# Designing a minibinder against a DUF4440 protein

How does a small protein hold on to a surface where nonpolar side chains lie right beside charged ones? Covering the nonpolar groups frees them from water, which is favorable, but covering a charge is costly unless it finds a partner. A site of this kind, built from strands and loops, lies on our target, a DUF4440 domain-containing protein from Pseudoxanthomonas.

Target sequence: MKWTMRTSIALLLVFACGIAEARPVDADADFSAFLSRWREAIVANDAEAVAGMTQVPFLFEGEPRDRADVARTVVPALLTSDVRRCLHTAPPLREDDRYVLSCVPYLFYLGRIDGQWRWVEFAADGEG

Starting binder, 63 residues: MLIIRYSIAHPDEVEDFIERRARFRARKRGADLDRTRMRKRVTYDGTEYTYEFEFYDDDEDEQ

Predicted complex (target, then binder):
Amino acid sequence: MKWTMRTSIALLLVFACGIAEARPVDADADFSAFLSRWREAIVANDAEAVAGMTQVPFLFEGEPRDRADVARTVVPALLTSDVRRCLHTAPPLREDDRYVLSCVPYLFYLGRIDGQWRWVEFAADGEG
Amino acid sequence: MLIIRYSIAHPDEVEDFIERRARFRARKRGADLDRTRMRKRVTYDGTEYTYEFEFYDDDEDEQ
């Protein structure tokens, strides 16, 4: 004569099969590791490594660029020696779900896409 | 009323950047900076500084 509702709450354990457990990482710790890798690639002037950390399509000069174009065109144009030096040490600011770095005349946005931190955008102006 | 917040361990060299970013983001969210005032609060919890920028109208309705 007893129907009890003790079982419904335990369903939260069903997804604990460990598939999403492919290393749930604290977002701040994961960002710090990404930032270090991104900076190493930038300091080394390794355009292919930077492109590998870049979300595509990447808007540059009004055109969506694929990963090869990021390496060939975007990185050499934006990451000049002065910008690379600045990005090595510029402190990131957290804004909503992104980080921003300032290296005049540019802003660099780092965002998380499908669980992966990437360089997602830049802005040449707009600092008020 | 709009509040924009930052937390950072070592703000010394970026404090001006933080304030400029707060004003820019307030404008992007629709604040008319000619008609709004800004109040800045800074707190420290032993590890990080938290900057809160409150943007509010010059109108007394918010009193």
């Amino acid at each position: 004569m007893k129907w009890t509702m003790r079982t419904s709450i335990a369903l939260l354990l069903v997804f604990a099969c460990g598939i999403a457990e492919a290393r749930p990482v604290d977002a701040d710790a994961d960002f710090s590791a990404f930032l270090s890798r991104w900076r190493e690639a930038i300091v080394a002037n390794d355009a292919e490594a930077v492109a590998g950390m870049t979300q595509v399509p990447f808007l540059f000069e009004g055109e969506p660029r694929d990963r090869a174009d990021v390496a060939r065109t975007v990185v050499p144009a934006l990451l000049t020696s002065d910008v690379r030096r600045c990005l090595h040490t510029a402190p990131p600011l957290r804004e909503d779900d992104r980080y921003v770095l300032s290296c005049v005349p540019y802003l660099f946005y780092l965002g998380r896409i499908d669980g992966q931190w990437r360089w997602v955008e830049f802005a040449a102006d707009g600092e008020g | 009323m709009l509040i924009i917040r930052y937390s950072i361990a070592h703000p010394d060299e970026v404090e001006d950047f933080i304030e400029r970013r707060a004003r820019f983001r307030a404008r992007k969210r629709g604040a008319d900076l000619d008609r709004t005032r800004m109040r800045k609060r800074v707190t420290y919890d032993g590890t990080e500084y938290t900057y809160e920028f409150e943007f509010y109208d010059d109108d007394e309705d918010e009193q």

All structures and outcomes here are computed, so they are plausible predictions that no measurement has verified.

The site includes target L93, R94, E95, V100, S102, L107 and Y109 in strands, and P91, P92, D96, D125, E127 and G128 in loops. The binder approaches with its first strand, its first helix and the loop between them. Each variant is compared with the template, the best design up to that point.

## 1. E48I

From what the model says, E48I likely has little effect on binding. Binder position 48 lies in a loop, and in this pose neither glutamate nor isoleucine makes steady contact with the target. Binder R21 gains some packing against target E95, without evident benefit. The starting design remains the template.

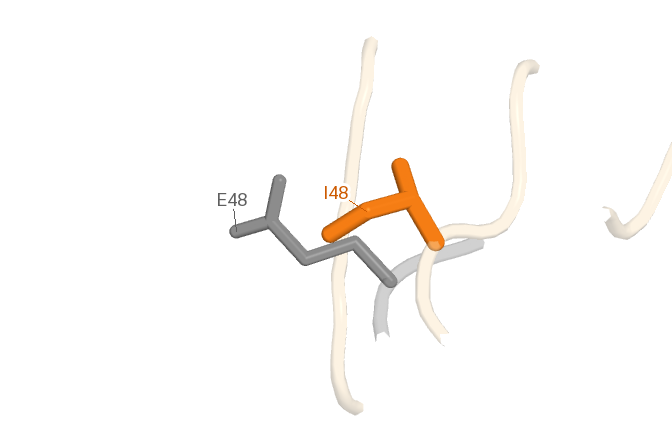
E48I, with no target residue near enough to draw; in the close-ups the old side chain is gray, the new one orange and target residues blue. In every panel, a dashed line is a polar contact in that particular model; a bond that most other predictions lack is treated as absent in the text.

## 2. I18V

The I18V variant of the binder gains predicted affinity. Both residues pack against target L93 from the first helix, but valine is one carbon smaller, and the pose shifts. Binder I8 now reaches target L93 and binder E13 meets target P91, while binder R29 loses its salt bridge to target D96. The gain may come from this reseating more than from valine's own contact. I18V enters the template.

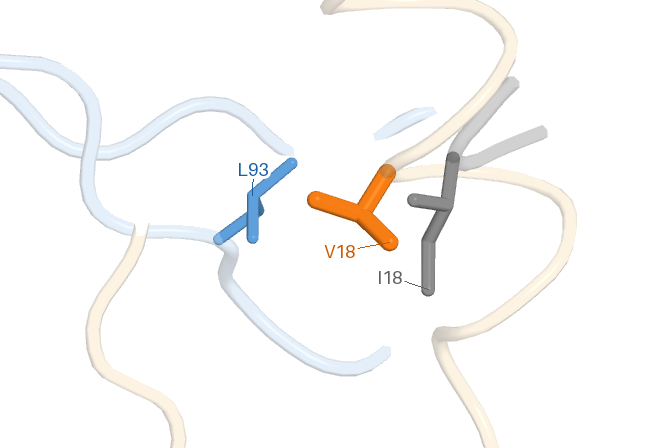
I18V beside target L93.

## 3. F17H

F17H seems to diminish affinity sharply. In the template, this helix phenylalanine lies against target L93, V100, S102 and L107, a largely nonpolar patch. With histidine, the model finds no convincing placement for the binder. The smaller, polar ring probably covers the patch less well and is harder to remove from water. F17 stays.

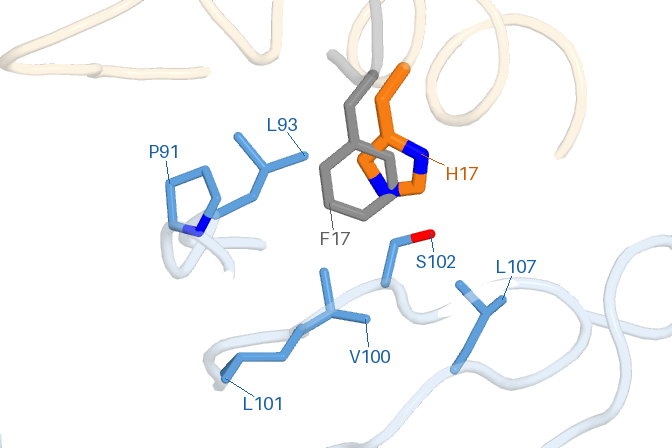
F17H among target P91, L93, V100, L101, S102 and L107.

## 4. S7A

With S7A, predicted target binding is diminished. The substitution removes a hydroxyl from the binder's first strand. Neither serine nor alanine contacts the target consistently here, so the contacts do not explain the loss. The template is unchanged.

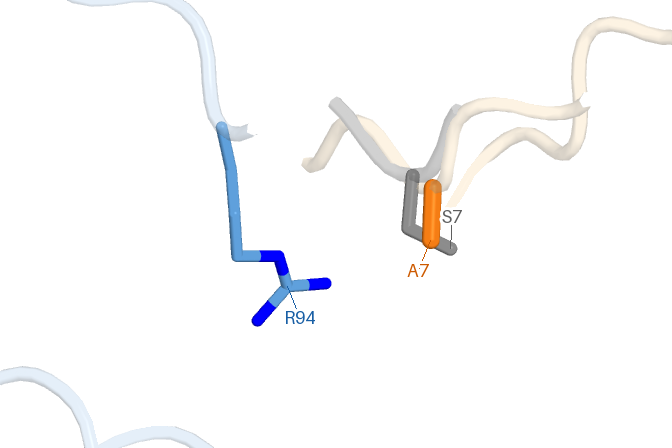
S7A near target R94.

## 5. E13I+R20H

From what the model says, E13I+R20H likely diminishes binding greatly. In the template, binder loop residue E13 rests against target P91, and helix residue R20 grazes target S102 and D125. The variant has no reliable binding mode. Histidine lacks arginine's reach and dependable positive charge, and isoleucine may alter the loop, but we cannot separate the two effects. Neither substitution is kept.

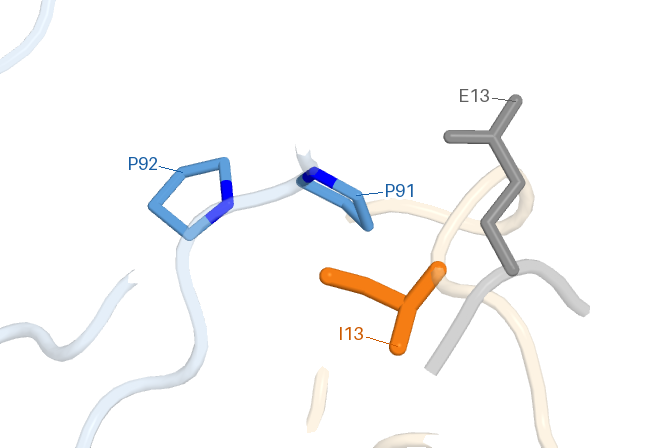
E13I beside target P91 and P92.

## 6. Y6W+F24L

The Y6W+F24L variant loses much of its predicted affinity. Binder Y6, on the first strand, lies along target L93, R94 and E95 and hydrogen-bonds to E95. Binder F24, on the helix, covers target E127 and G128. After both changes, the model cannot settle on a complex. Tryptophan may be too bulky for its place, and leucine may cover too little. The template stands.

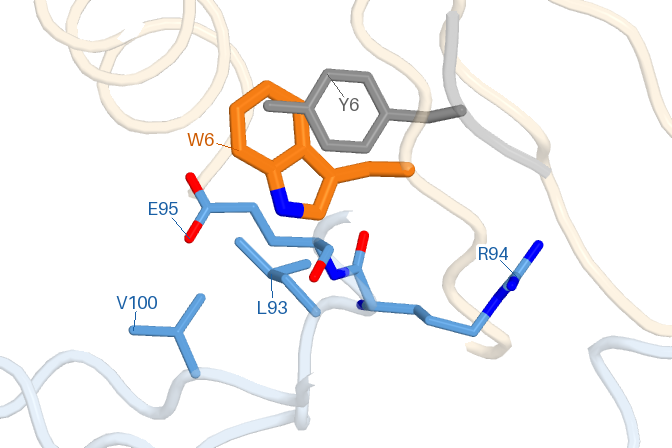
Y6W with target L93, R94, E95 and V100.

## 7. H10F+F24L

H10F+F24L seems to diminish affinity. Binder loop position 10 has no lasting target contact with either side chain. At position 24, leucine only brushes target G128, whereas phenylalanine packs against both E127 and G128. A flat ring plausibly suits the exposed backbone at a glycine, although H10F could also contribute to the loss.

Neither substitution is kept. Since F24L still permits a modelled complex here, Y6W probably adds to the more severe loss in variant 6.

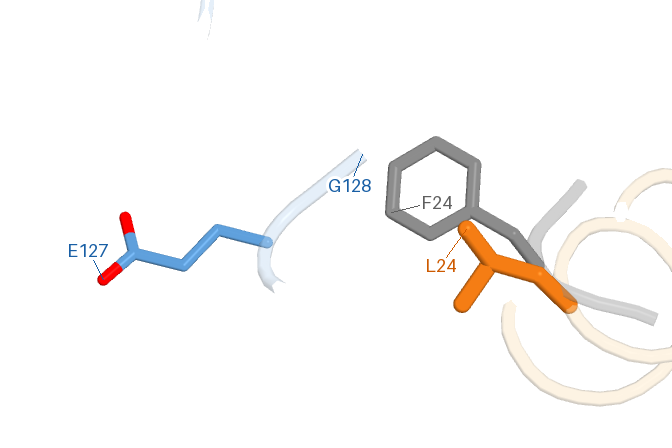
F24L beside target E127 and G128.

## 8. Y6M+S7A

With Y6M+S7A, predicted target binding is enhanced. Binder M6 still packs against target L93 and E95, but gives up tyrosine's hydrogen bond and its contact with target R94. Binder A7 now lies against R94 and forms a backbone-to-backbone hydrogen bond with it. Binder I8 takes over from E13 in touching target P91.

Compare variant 4, where S7A alone is unfavorable on the same template. The only difference is Y6M, so methionine makes the difference when alanine is present. Its flexible, unbranched chain may let the binder strand draw close enough to pair with the target strand. Both substitutions enter the template.

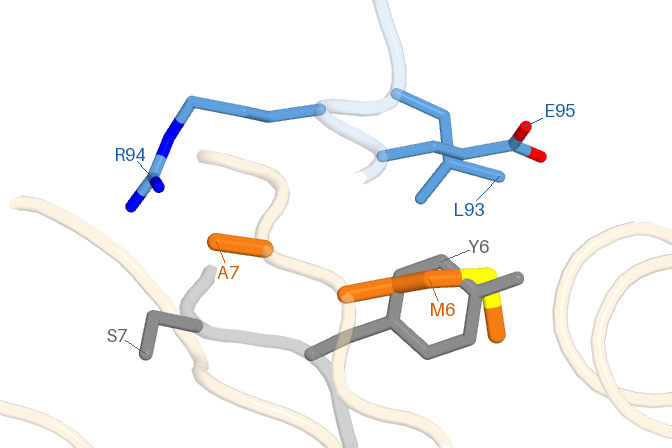
Y6M and S7A along target L93, R94 and E95.

## 9. A7L

From what the model says, A7L likely diminishes binding severely. Binder A7 sits against target R94, where the two backbones hydrogen-bond, and leucine leaves the binder without a credible pose. Leucine can make the same backbone bond in principle, so the likelier problem is a side chain too large for this close approach. A7 stays.

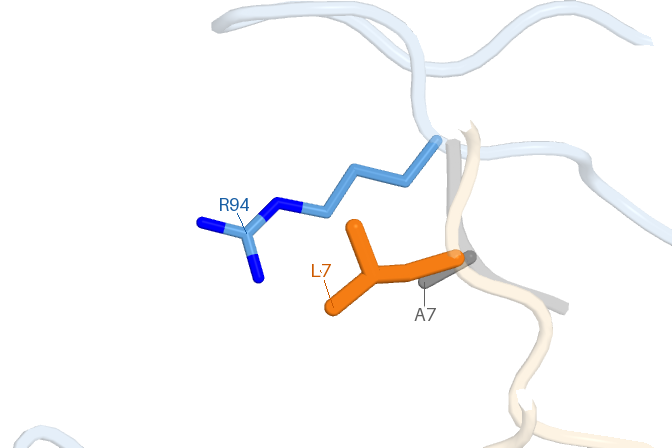
A7L next to target R94.

## 10. D61E

The D61E variant roughly keeps its predicted affinity. The substitution lengthens an acidic side chain near the binder's C-terminus, and neither form engages the target steadily. Binder I8 picks up a contact with target P92, with no clear advantage. The template retains D61.

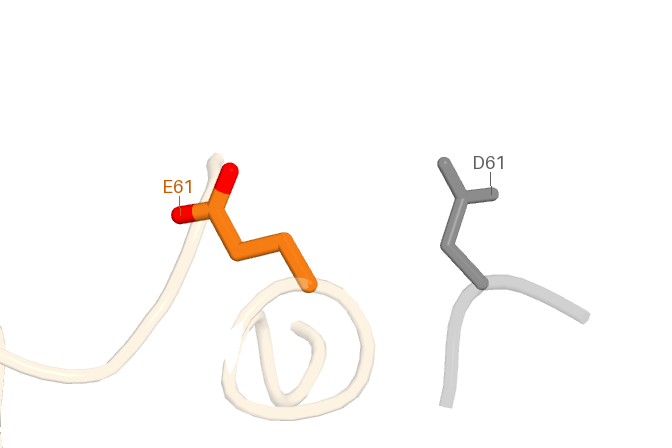
D61E, with the old binder laid onto the new pose and no target residue close enough to draw.

## 11. A7G+I8V

A7G+I8V seems to diminish affinity greatly. Each substitution removes one carbon from the binder's first strand. G7 keeps the backbone hydrogen bond to target R94 but loses the packing against it. V8 only skims target P92 and L93, whereas I8 packs against P91 and L93.

The backbone bond alone therefore appears insufficient. Lost packing and glycine's flexibility may both matter, and we cannot divide the loss between the positions. Both substitutions are dropped.

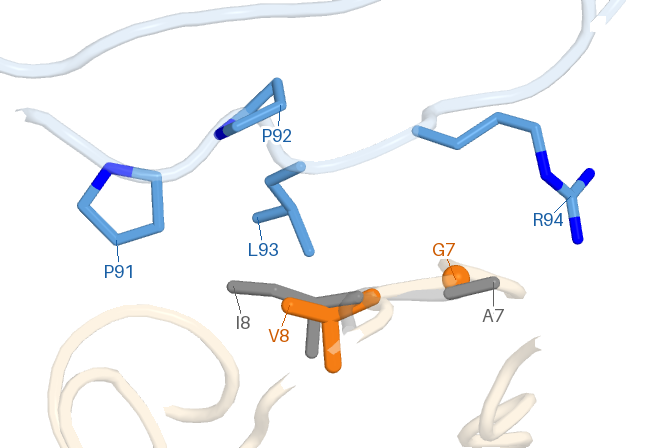
A7G and I8V with target P91, P92, L93 and R94.

## 12. V18L+R27K

With V18L+R27K, predicted target binding is much diminished. Binder L18 still meets target L93, and K27, further along the helix, makes a glancing contact with target G128 that arginine lacks. Binder R21 leaves L93 and packs against target E95, which also gains a salt bridge from binder R25.

Leucine branches farther from the backbone than valine or isoleucine and may disturb the fit around L93, but R27K is not ruled out. Added contacts need not mean a better interface. The template is unchanged.

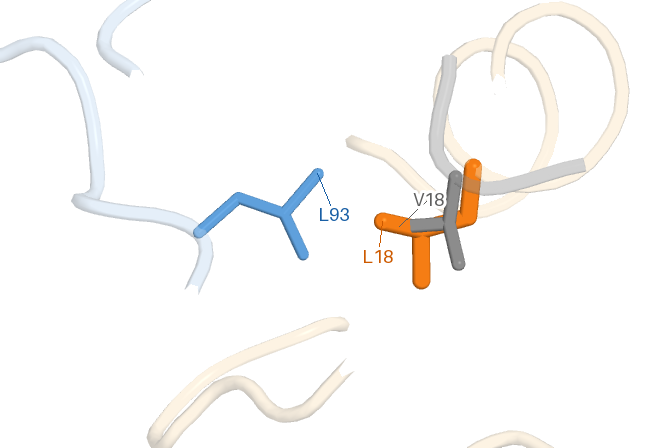
V18L beside target L93.

## 13. R21H

From what the model says, R21H likely diminishes binding drastically. This helix arginine does three jobs: it packs against target L93, forms a salt bridge with E95 and hydrogen-bonds to Y109. With histidine, no dependable complex emerges. A short, mostly neutral side chain probably cannot span the nonpolar and polar partners together. R21 stays.

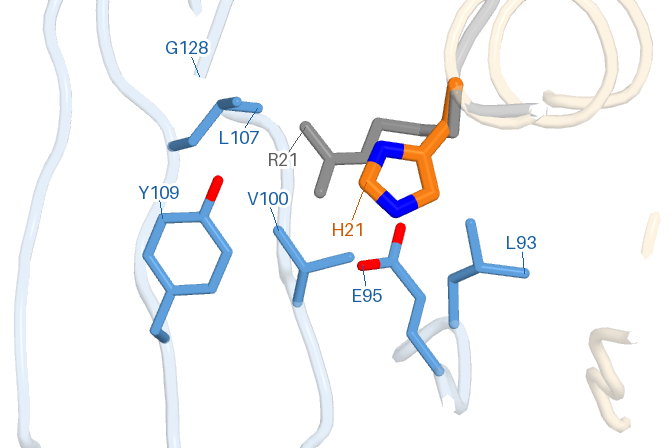
R21H, laid onto the template's pose, with target L93, E95, V100, L107, Y109 and G128.

## 14. R21E+E48D

The R21E+E48D variant suffers a large loss of predicted affinity. R21E puts a negative charge where the binder faces target E95. In the current template, binder E48 forms a salt bridge with target R94 while lying near the like charge of target D28, and E48D shortens its reach.

The model cannot place this variant with confidence. Charge reversal at 21 is the natural suspect given variant 13, though E48D may contribute. Neither is kept.

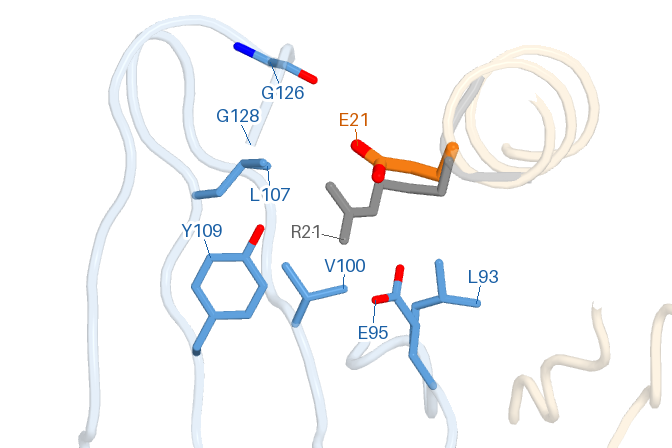
R21E, laid onto the template's pose, with target residues including L93, E95 and Y109.

## 15. V18A+E48D

V18A+E48D seems to diminish affinity sharply. Again the binding mode is uncertain. Alanine at binder position 18 may be too short to cover target L93, while aspartate at 48 may miss target R94 and still be repelled by target D28. E48D is never tested alone, so its share is unknown. The template stands.

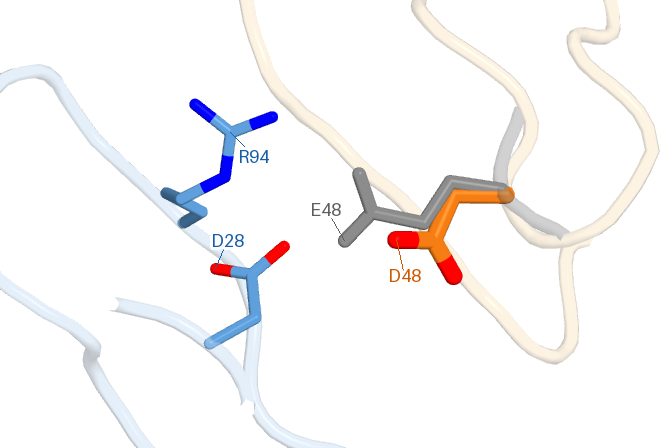
E48D, laid onto the template's pose, near target D28 and R94.

## 16. V18I+E48Q

With V18I+E48Q, predicted target binding is enhanced. Binder position 18 returns to isoleucine and still packs against target L93. Neutral Q48 has no steady target contact, so both the salt bridge with R94 and the close approach to D28's negative charge disappear. Binder I8 gains target P92, while binder A7 loses its packing against target R94 but keeps the backbone bond.

Relief of repulsion may outweigh the lost salt bridge, or isoleucine may suit the remodelled strand better than it suits the original one. The pair does not tell us which. Both substitutions are kept.

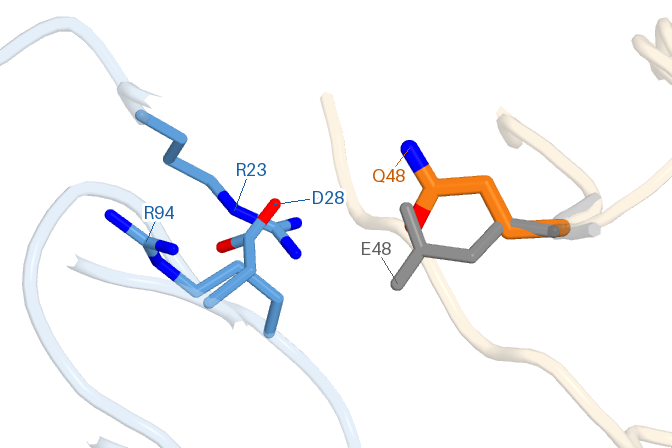
E48Q near target R23, D28 and R94.

## What this target wants

Variant 16 is the best design overall. It differs from the start by Y6M+S7A+E48Q, is predicted to bind far better, and has a confidently modelled interface.

Final binder: MLIIRMAIAHPDEVEDFIERRARFRARKRGADLDRTRMRKRVTYDGTQYTYEFEFYDDDEDEQ

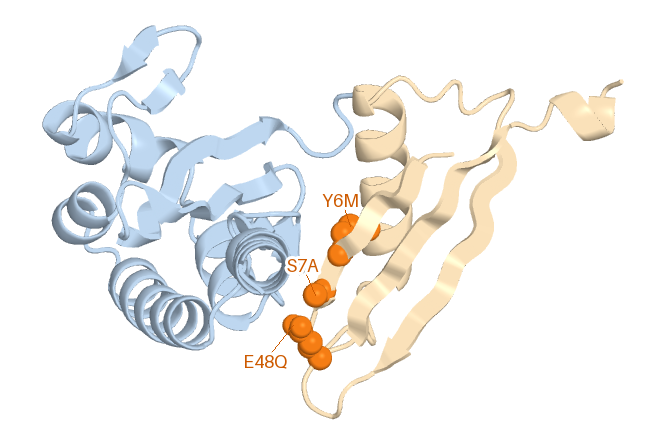
The final complex, with the target pale blue, the binder pale orange and side chains that differ from the start as orange spheres.

The predictions favor nonpolar packing centered on target L93. Binder F17 supplies an aromatic ring, M6 a flexible chain, and I8 the reach to cover target P91 and P92 as well. Position 18 does best with valine or isoleucine, depending on its surroundings. Alongside M6, a small alanine at 7 suits backbone pairing with target R94.

Around this core, the predictions favor arginine at binder position 21, linking target L93, E95 and Y109. Binder R20 pairs with target D125, and R25 and R29 with target D96, although none of these three is tested alone. Phenylalanine appears preferable at 24, over target E127 and G128, and neutral glutamine is compatible with position 48.

The clearest things to avoid, according to the model, are histidine at binder positions 17 or 21 and a bulky residue at 7. Paired substitutions also argue, less directly, against tryptophan at 6, trimming positions 7 and 8, leucine or alanine at 18, leucine at 24, and a negative charge facing target E95.